Designing an antibody Fv against a BrnT family toxin

Our target is a BrnT family toxin, the toxic partner in a bacterial toxin-antitoxin pair. The site we are looking at is a largely hydrophobic face of beta strands, bordered by loops and a little helix.

Target sequence: MIVFDPDKDAANIAKHGVSLSRAGDMQMDEALIEVDDRFDYGEPRWIAYGELDERLHVLAFTLRGGSVRAISLRKANDREQRYVEDQRRVGSADRALSRRR

The binder is an antibody Fv with a heavy chain, HC, and a light chain, LC, each numbered sequentially rather than by an antibody scheme.

Starting design: VH: QVQLQQSGPRLVRPSQTLSLTCAISGDSSRSKIQVGSWIRQSPSRGLEWLGRTYMLPGGPNDYAVSVKSRITVNPDTSRNQFTLQLNSVTPEDTALYYCARNDISFKRFSSNYFEYWGQGTLVTVSS VL: QSALTQPASVSGSPGQSITISCTGTSSDVGDLDSANWYQQHPDKAPKVLLYEVSKRASGVSSRFSGSKSGNTASLTISGLQAEDQADYHCSSLTSSDNIVFGGGTKLTVL

In silico complex, binder last:
């Protein structure tokens, strides 16, 4: 079960039109996950790029108490969508080369 | 079926480094975040969790206070493995060492219970 | 001293019910909402029985049940069978998300 701060959820809805509870509906099988090192948060954070309602979304999250704690969730912009597509192509090529070895 | 296979030496001399490897096979799902832990068991202390690594890019490690100054747990996500290094061992580090795995799911609450365990490696620290 | 205390041993006869306790001895383990229970037969790795106090792992008999009250979690085994003879371990998260185990309980079925 996804956990989140209710005040952050209200802010996320106001700003992005998406509840943090929707993080549990993201398709994670094909998600790209990266470290969120944009800022020193005092705790580890990650960014997941994954499909929600057939649209790429960006989830910021941390891990706490054995659970995913959602911090922010929004639709990906065009730049992020191209980034994720480029990363998935590189990953597929690397997997193909690894099998050939 | 998920399997955890341990490898590493069974005899280590005092003051040296104990090194073990845990290889994970039989699960290709990417819907979960895998977390690898090392747990040891001795008659005097029972089961003792030593530390964990998250199988994520840049994933942090958490270590038990009792060993924090001597332990390193490293993931190797390309080989689906994780390792234990315990420095400066003494005979009190003699124990049966297990690797174990729990999963964190975006769909469910995960309570850090260990569903998968390695076969165990009895490591003796002796001159 | 472990942050979780279990009795060293418990015994029962086939068909009886027994209860094994796991008590938090510091504020670090809190109210044990994350209590887990493992069964361990000789020369085998532990096998999870219960998680989150009372939820049974896949394939675990309904003879195994869990509860908590205050800072004590309990494992109850009903209808004792010879194969229940094993060591039983509780575990919990700490406030810093580390993991601690109780000292273990040897169950003898007489």
């Amino acid at each position: 079960m996804i956990v989140f701060d209710p005040d952050k959820d209200a802010a996320n809805i106001a700003k992005h039109g998406v509840s943090l509870s929707r993080a549990g509906d993201m398709q994670m099988d094909e998600a790209l996950i990266e470290v969120d090192d944009r800022f020193d948060y005092g705790e580890p954070r990650w960014i997941a790029y994954g499909e929600l309602d057939e649209r790429l979304h960006v989830l910021a999250f941390t891990l706490r108490g054995g659970s995913v704690r959602a911090i922010s969730l929004r639709k990906a912009n065009d730049r992020e969508q191209r980034y994720v597509e480029d990363q998935r192509r590189v990953g597929s090529a690397d997997r193909a080369l690894s099998r050939r070895r | 079926q998920v399997q955890l296979q341990q490898s590493g030496p069974r005899l280590v001399r005092p003051s040296q480094t104990l090194s073990l490897t845990c290889a994970i096979s039989g699960d290709s799902s990417r819907s979960k975040i895998q977390v690898g832990s090392w747990i040891r068991q001795s008659p005097s202390r029972g089961l003792e969790w030593l530390g964990r690594t998250y199988m994520l890019p840049g994933g942090p490690n958490d270590y038990a206070v009792s060993v924090k100054s001597r332990i390193t747990v490293n993931p190797d996500t390309s080989r689906n493995q994780f390792t234990l290094q315990l420095n400066s061992v003494t005979p009190e580090d003699t124990a049966l060492y297990y690797c174990a795995r729990n999963d964190i799911s975006f769909k469910r609450f995960s309570s850090n219970y260990f569903e998968y365990w390695g076969q165990g490696t009895l490591v003796t620290v002796s001159s | 001293q472990s942050a979780l205390t279990q009795p060293a041993s418990v015994s029962g006869s086939p068909g009886q019910s027994i209860t094994i306790s796991c008590t938090g001895t510091s504020s670090d383990v809190g109210d044990l909402d994350s209590a887990n229970w493992y069964q361990q037969h000789p020369d085998k790795a532990p096998k999870v029985l219960l998680y989150e106090v009372s939820k049974r792992a896949s394939g675990v008999s309904s003879r195994f049940s869990g509860s908590k009250s205050g800072n004590t979690a309990s494992l109850t085994i009903s209808g004792l069978q010879a194969e229940d003879q094993a060591d039983y371990h509780c575990s919990s998260l700490t406030s810093s998300d580390n993991i601690v185990f109780g000292g273990g309980t040897k169950l003898t079925v007489l």

Every structure and binding outcome we discuss is a computer prediction, not a measurement.

At the start, HC Phe106 in CDR-H3 sits among target Ile2, Met28, Leu59, Phe61 and Val68. CDR-H2 gathers around target Trp46, CDR-H1 reaches target Asp29, and CDR-L3 meets target Gly65. Each new design adds substitutions to the best design so far, and they carry forward only if the prediction improves.

1. HC P57A + HC F109L is predicted to leave binding about the same. HC Ala57 gives up proline's backbone hydrogen bond to target Trp46, while HC Leu109 rests against target Met1, where phenylalanine met Ser67. We keep the starting design.

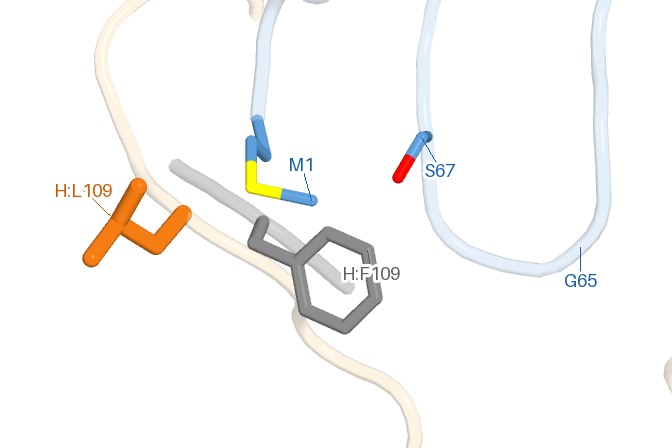
HC F109L near target Met1, Gly65 and Ser67, with the old side chain gray, the new one orange and target residues blue. Throughout, dashed lines are the polar contacts of just the one model drawn; some don't hold up in repeat predictions, and the text doesn't count them.

2. HC P57E + HC F109M + LC D31N also makes little predicted difference. HC Glu57 only grazes target Val35, HC Met109 lies against target Met1, and LC position 31 has no lasting contact either way. Exchanging one bulky hydrophobic residue for another at HC 109 seems to achieve little.

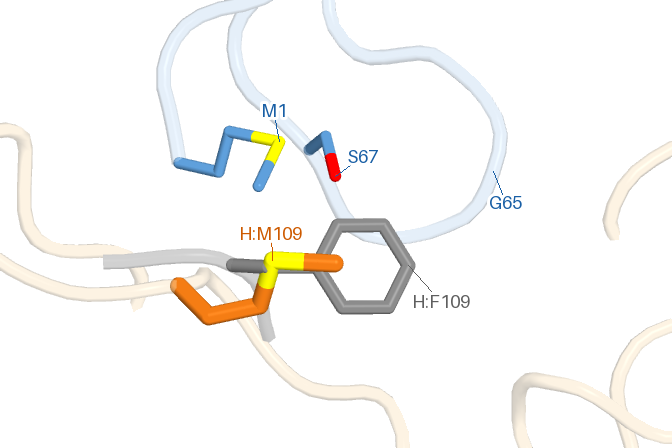
HC F109M beside target Met1, Gly65 and Ser67.

3. HC R30K + HC F109G is predicted to improve binding, and both carry forward. HC Lys30 has less contact with target Asp29 than arginine does, but also escapes the nearby like charge of target Arg95. HC Gly109 gives up the ring's contact with target Ser67. Less repulsion or a freer CDR-H3 backbone could explain the gain; we cannot separate them.

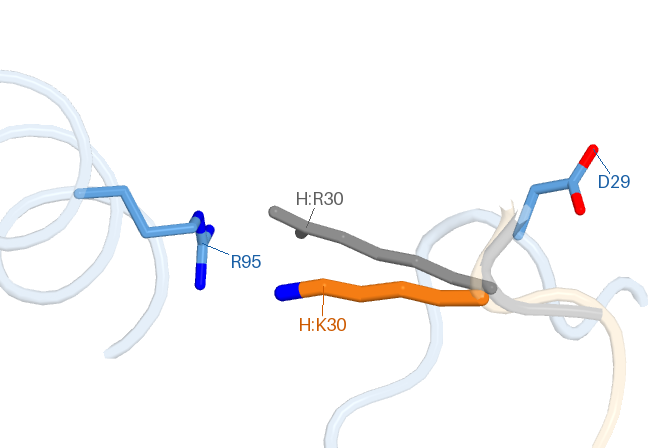
HC R30K with target Asp29 and Arg95.

4. With HC Q34P + HC P57R, predicted binding is essentially unchanged, so neither is kept. HC position 34 stays off the target. HC Arg57 retains the backbone hydrogen bond to target Trp46 and adds contact with Val35, with no net benefit in this pairing.

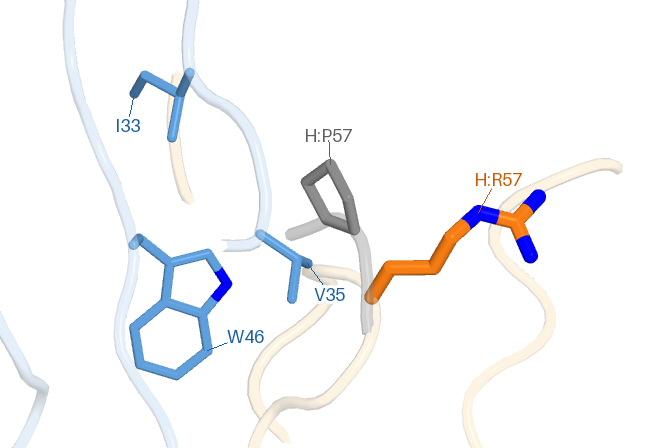
HC P57R near target Ile33, Val35 and Trp46.

5. HC K32S + HC G59A + HC S105T is expected to help, and becomes the best design so far. The new methyl of HC Ala59 lies against target Trp46, which glycine hardly reaches. HC Ser32 and Thr105 now brush target Met28, HC Ile33 settles against it, and HC Tyr54 hydrogen-bonds to the backbone of target Gly66. Several small adjustments plausibly add up to a closer fit.

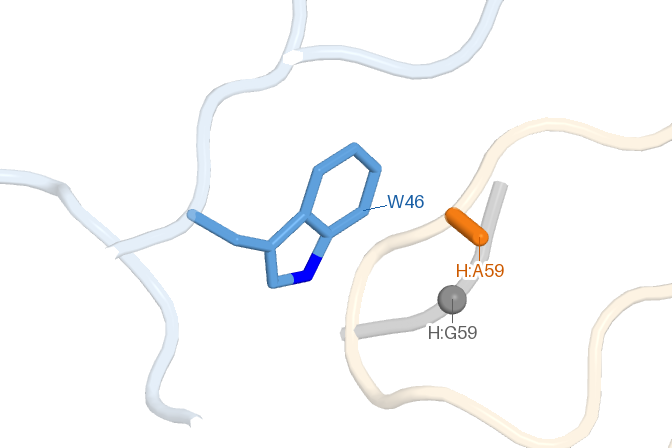
HC G59A beside target Trp46.

6. HC S32T + HC Y54H is predicted to impair binding. HC His54 still touches target Leu63 but loses tyrosine's packing and hydrogen bond at Gly66, probably because it is shorter. HC Thr32 and its neighbor Ile33 also lose touch with target Met28, so either substitution could contribute.

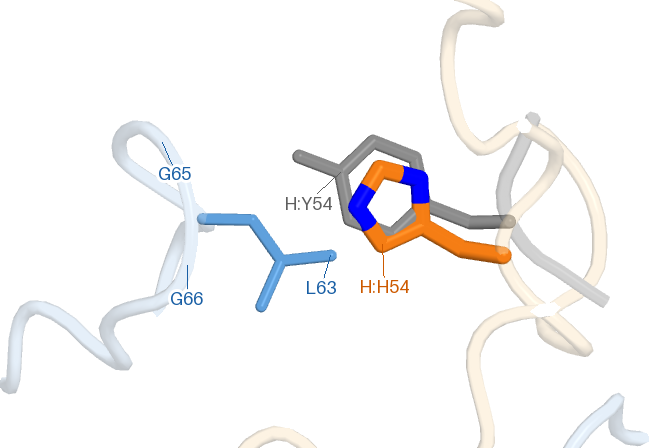
HC Y54H with target Leu63, Gly65 and Gly66.

7. HC S32E + HC T105E + HC G109W is expected to hurt badly. In the best design so far, HC Gly109 forms a backbone-to-backbone hydrogen bond with target Val68. Tryptophan trades that bond for broad packing, including target Ile2 and Leu59. HC Glu32 puts a charge against hydrophobic target Met28 and Ile33, a likely penalty, and HC Glu105 finds no stable partner. Touching more residues need not mean fitting better.

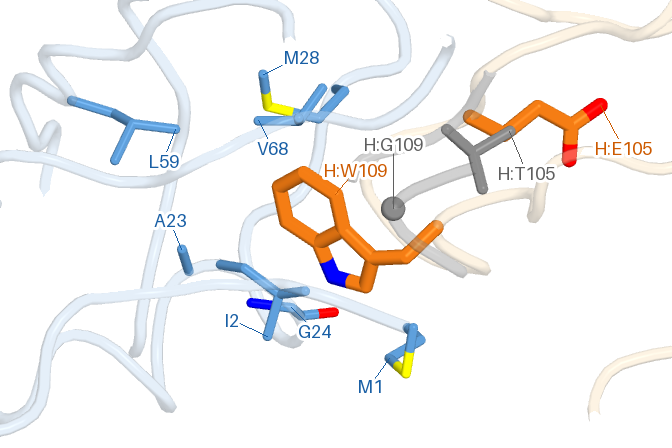
HC G109W + HC T105E with target Met1, Ile2, Met28, Leu59 and Val68.

8. For HC A59V + HC R108M, predicted binding holds level, and we keep neither. HC Val59 reaches target Leu63 as well as Trp46, but HC Tyr54 loses that same leucine. HC Met108 preserves the main-chain hydrogen bond to target Met1, which suggests that backbone matters more than side chain here.

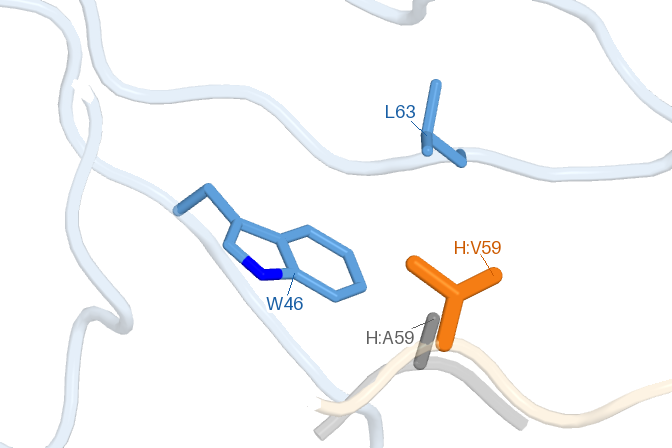
HC A59V beside target Trp46 and Leu63.

9. HC L56Y + LC D97N is expected to hurt. HC Tyr56 keeps leucine's contact with target Trp46 and reaches further, hydrogen-bonding to the backbones of Asp36 and Arg45. However, the binder shifts, and HC Tyr54 loses its hold on target Gly66. LC Asn97 still meets target Gly65. Accommodating the larger ring may cost more than its contacts return.

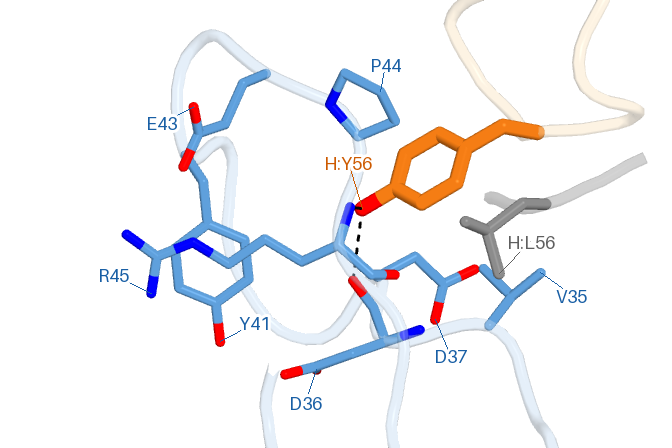
HC L56Y near target Val35, Asp36, Asp37, Pro44 and Arg45, with the old binder laid onto the new pose.

10. HC S31G + HC P57R is predicted to improve binding, and we carry both forward. HC Gly31, like serine, only skims the target. HC Arg57 keeps the backbone bond to target Trp46 and now engages the target's C-terminal tail, hydrogen-bonding to the backbones of Ala93, Asp94 and Ala96. The same arginine makes no such bonds in design 4, so its value seems to depend on the surrounding sequence.

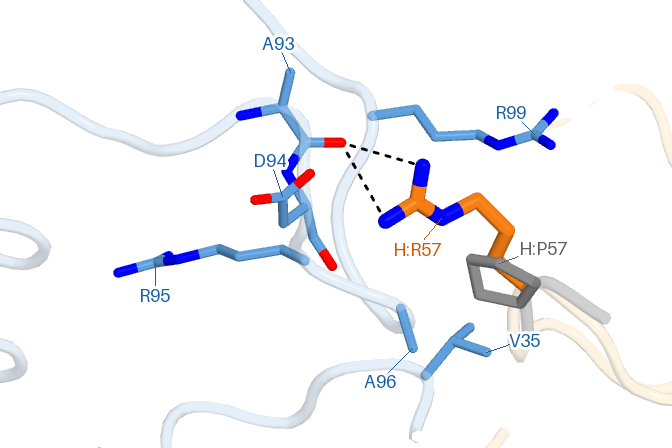
HC P57R with target Val35, Ala93, Asp94, Arg95 and Ala96.

11. HC I33L + HC T105V is predicted to impair binding severely. Both original residues lie against target Met28, and both replacements leave it, HC Leu33 turning to target Ile33 and Trp46. The binder moves, and HC Arg57 loses its bond to target Trp46. Even conservative changes of branching or polarity appear able to upset this patch.

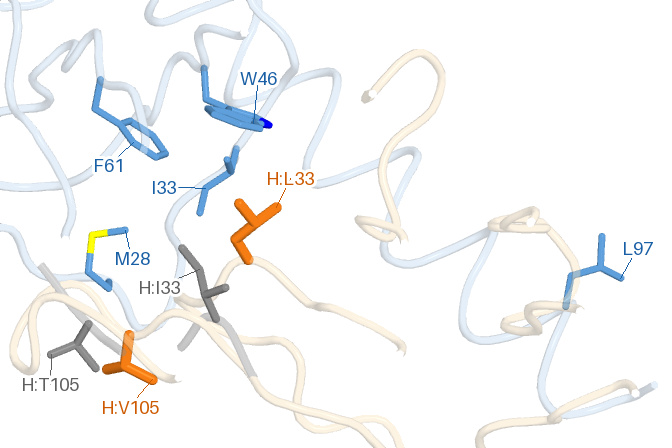
HC I33L + HC T105V among target Met28, Ile33, Trp46, Phe61 and Leu97.

12. We expect HC Y54W + HC R57L to hurt. HC Trp54 covers target Leu63 and Gly66, but HC Leu57, while holding Val35 and Trp46, lets go of the target's tail. Leucine has neither arginine's reach nor its side-chain hydrogen-bond donors, which probably accounts for part of the loss.

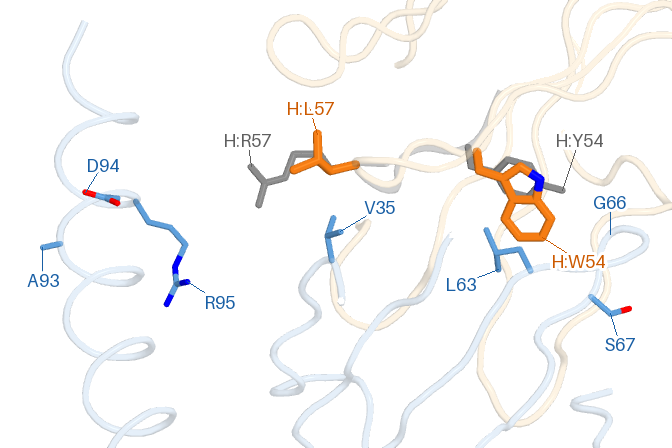
HC R57L + HC Y54W with target Val35, Leu63, Gly66, Ala93 and Asp94.

13. HC R57P + HC G109Y is expected to hurt a great deal. Returning to proline at HC 57 removes the tail contacts, leaving the backbone bond to target Trp46. HC Tyr109 touches target Met1 and bonds to Ser67, but loses the pairing with Val68. Two separate attachment points are disturbed together.

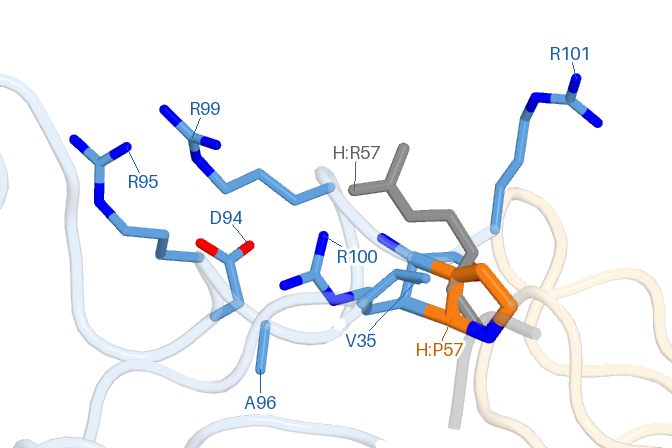
HC R57P near target Val35, Asp94, Arg95 and Ala96.

14. HC I33T + HC F106Y is predicted to impair binding sharply. HC Tyr106 hydrogen-bonds to the backbone of target Met26 and leaves Ala48, Leu59 and Phe61, perhaps because its hydroxyl is poorly suited to that hydrophobic pocket. The binder is displaced, and HC Arg108, Gly109 and Ser111 lose their backbone pairing with the target. HC Thr33 also retains only faint contact with target Met28.

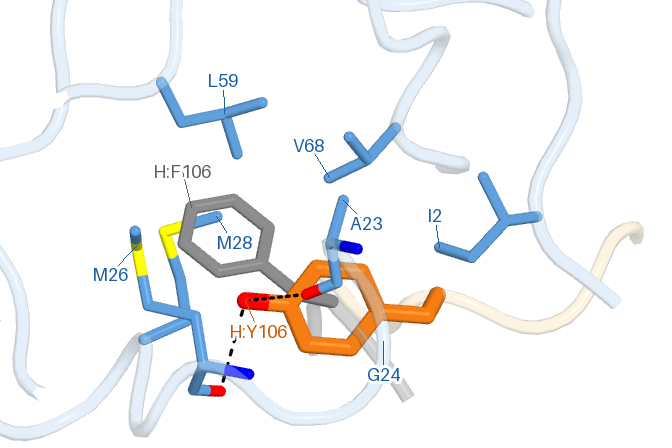
HC F106Y among target Ile2, Met26, Met28, Leu59 and Val68.

15. HC G31S + HC T105S + HC G109S is expected to hurt. HC Ser31 makes no stable contact, and HC Ser105, lacking threonine's methyl, leaves target Met28. HC Ser109 bonds to target Met1 instead of Val68, while HC Arg108 loses its own bond to that methionine. Even a small side chain at HC 109 may rearrange the backbone pairing.

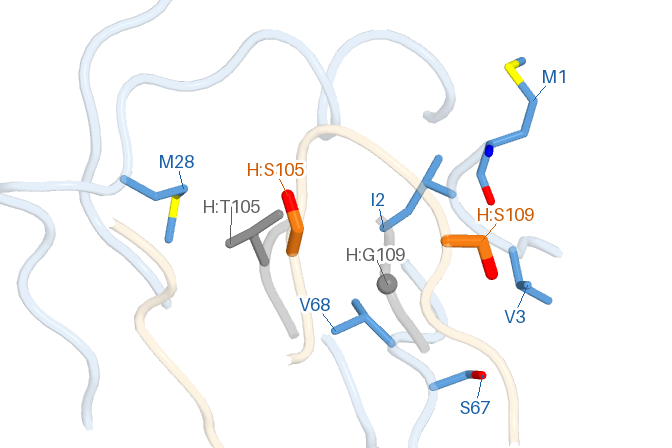
HC G109S + HC T105S with target Met1, Ile2, Met28 and Val68.

16. HC K30R + HC G31Q is predicted to improve binding, giving a new best design so far. HC Arg30 forms a salt bridge with target Asp29. Where glycine hardly touches, HC Gln31 hydrogen-bonds to the backbones of target Met28 and Ala31, bonds through its own backbone to Asp29, and rests on Leu97 and Arg100 in the tail. The starting design has this arginine without the salt bridge, so glutamine may help position it.

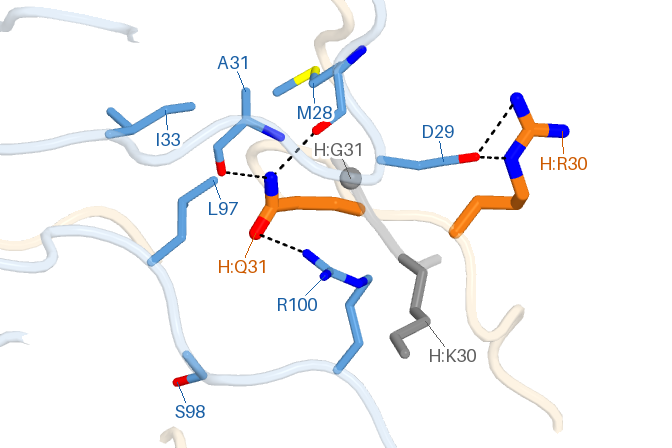
HC G31Q + HC K30R with target Met28, Asp29, Ala31, Leu97 and Arg100.

17. HC S32M + LC L93F is expected to hurt greatly. The local contacts hardly explain it: HC Met32 still only grazes target Met28, and LC Phe93 sits more closely on target Gly65. The damage may be indirect, since HC Arg30 loses its salt bridge and approaches positively charged target Arg95, while HC Gln31 loses its bond to target Met28.

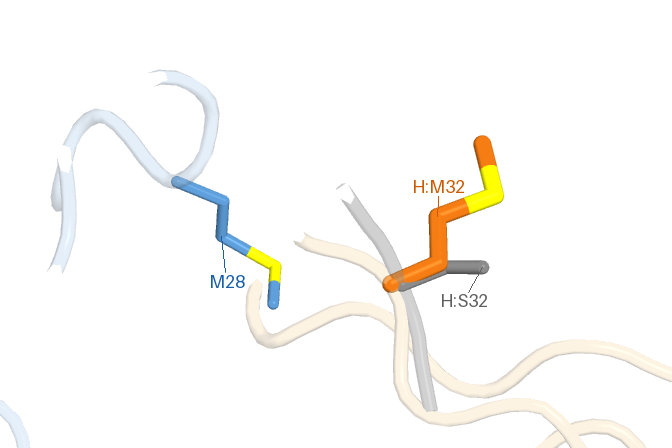
HC S32M beside target Met28.

18. HC T105S + HC G109L is predicted to impair binding by a wide margin. HC Ser105 loses target Met28, HC Leu109 loses the bond to target Val68, and the binder shifts, with CDR-H1 giving up its bonds to target Asp29. Leucine is tolerated in design 1, but there it replaces another bulky residue, with no Val68 bond to lose.

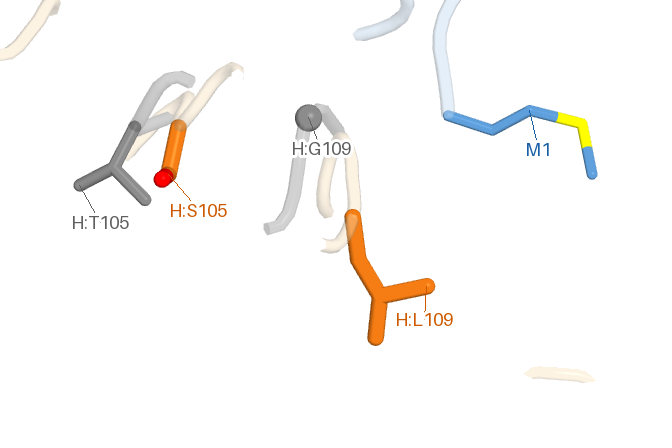
HC G109L + HC T105S near target Met1, with the old binder laid onto the new pose.

The best design overall is design 16, predicted to bind far better than the start. It carries HC S31Q + HC K32S + HC P57R + HC G59A + HC S105T + HC F109G. HC position 30 is back to arginine, and the LC is unchanged.

Final design: VH: QVQLQQSGPRLVRPSQTLSLTCAISGDSSRQSIQVGSWIRQSPSRGLEWLGRTYMLRGAPNDYAVSVKSRITVNPDTSRNQFTLQLNSVTPEDTALYYCARNDITFKRGSSNYFEYWGQGTLVTVSS VL: QSALTQPASVSGSPGQSITISCTGTSSDVGDLDSANWYQQHPDKAPKVLLYEVSKRASGVSSRFSGSKSGNTASLTISGLQAEDQADYHCSSLTSSDNIVFGGGTKLTVL

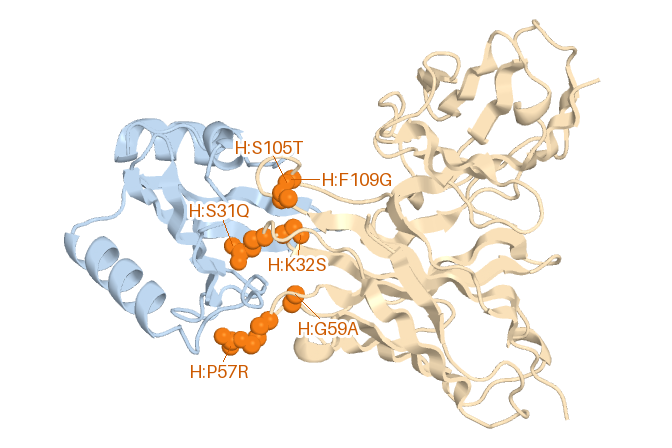
The whole final complex, with the target pale blue, the binder pale orange and side chains that differ from the start as orange spheres.

So what does this target want? Because the substitutions always come in groups, our reading of single positions is an inference. The predictions favor a hydrophobic center, with phenylalanine at HC 106 in the pocket lined by target Ala48, Leu59 and Phe61, and with HC Ile33 and Thr105 fitted against target Met28. Beside it, they favor glycine at HC 109, in a stretch of CDR-H3 whose backbone pairs with target Met1, Gly66 and Val68.

Around target Trp46, they favor modest nonpolar side chains, HC Leu56 and Ala59. At the rim, they favor long side chains that can hydrogen-bond: HC Tyr54 for target Gly66, HC Arg57 for the target's tail, and HC Arg30 and Gln31 for the loop around target Asp29, with a small serine next door at HC 32.

The predictions argue against replacing HC Gly109, adding polarity at HC 33 or 106, and adding bulk at HC 32 or 56. Above all, they favor new contacts that leave the existing pose and its backbone hydrogen bonds intact.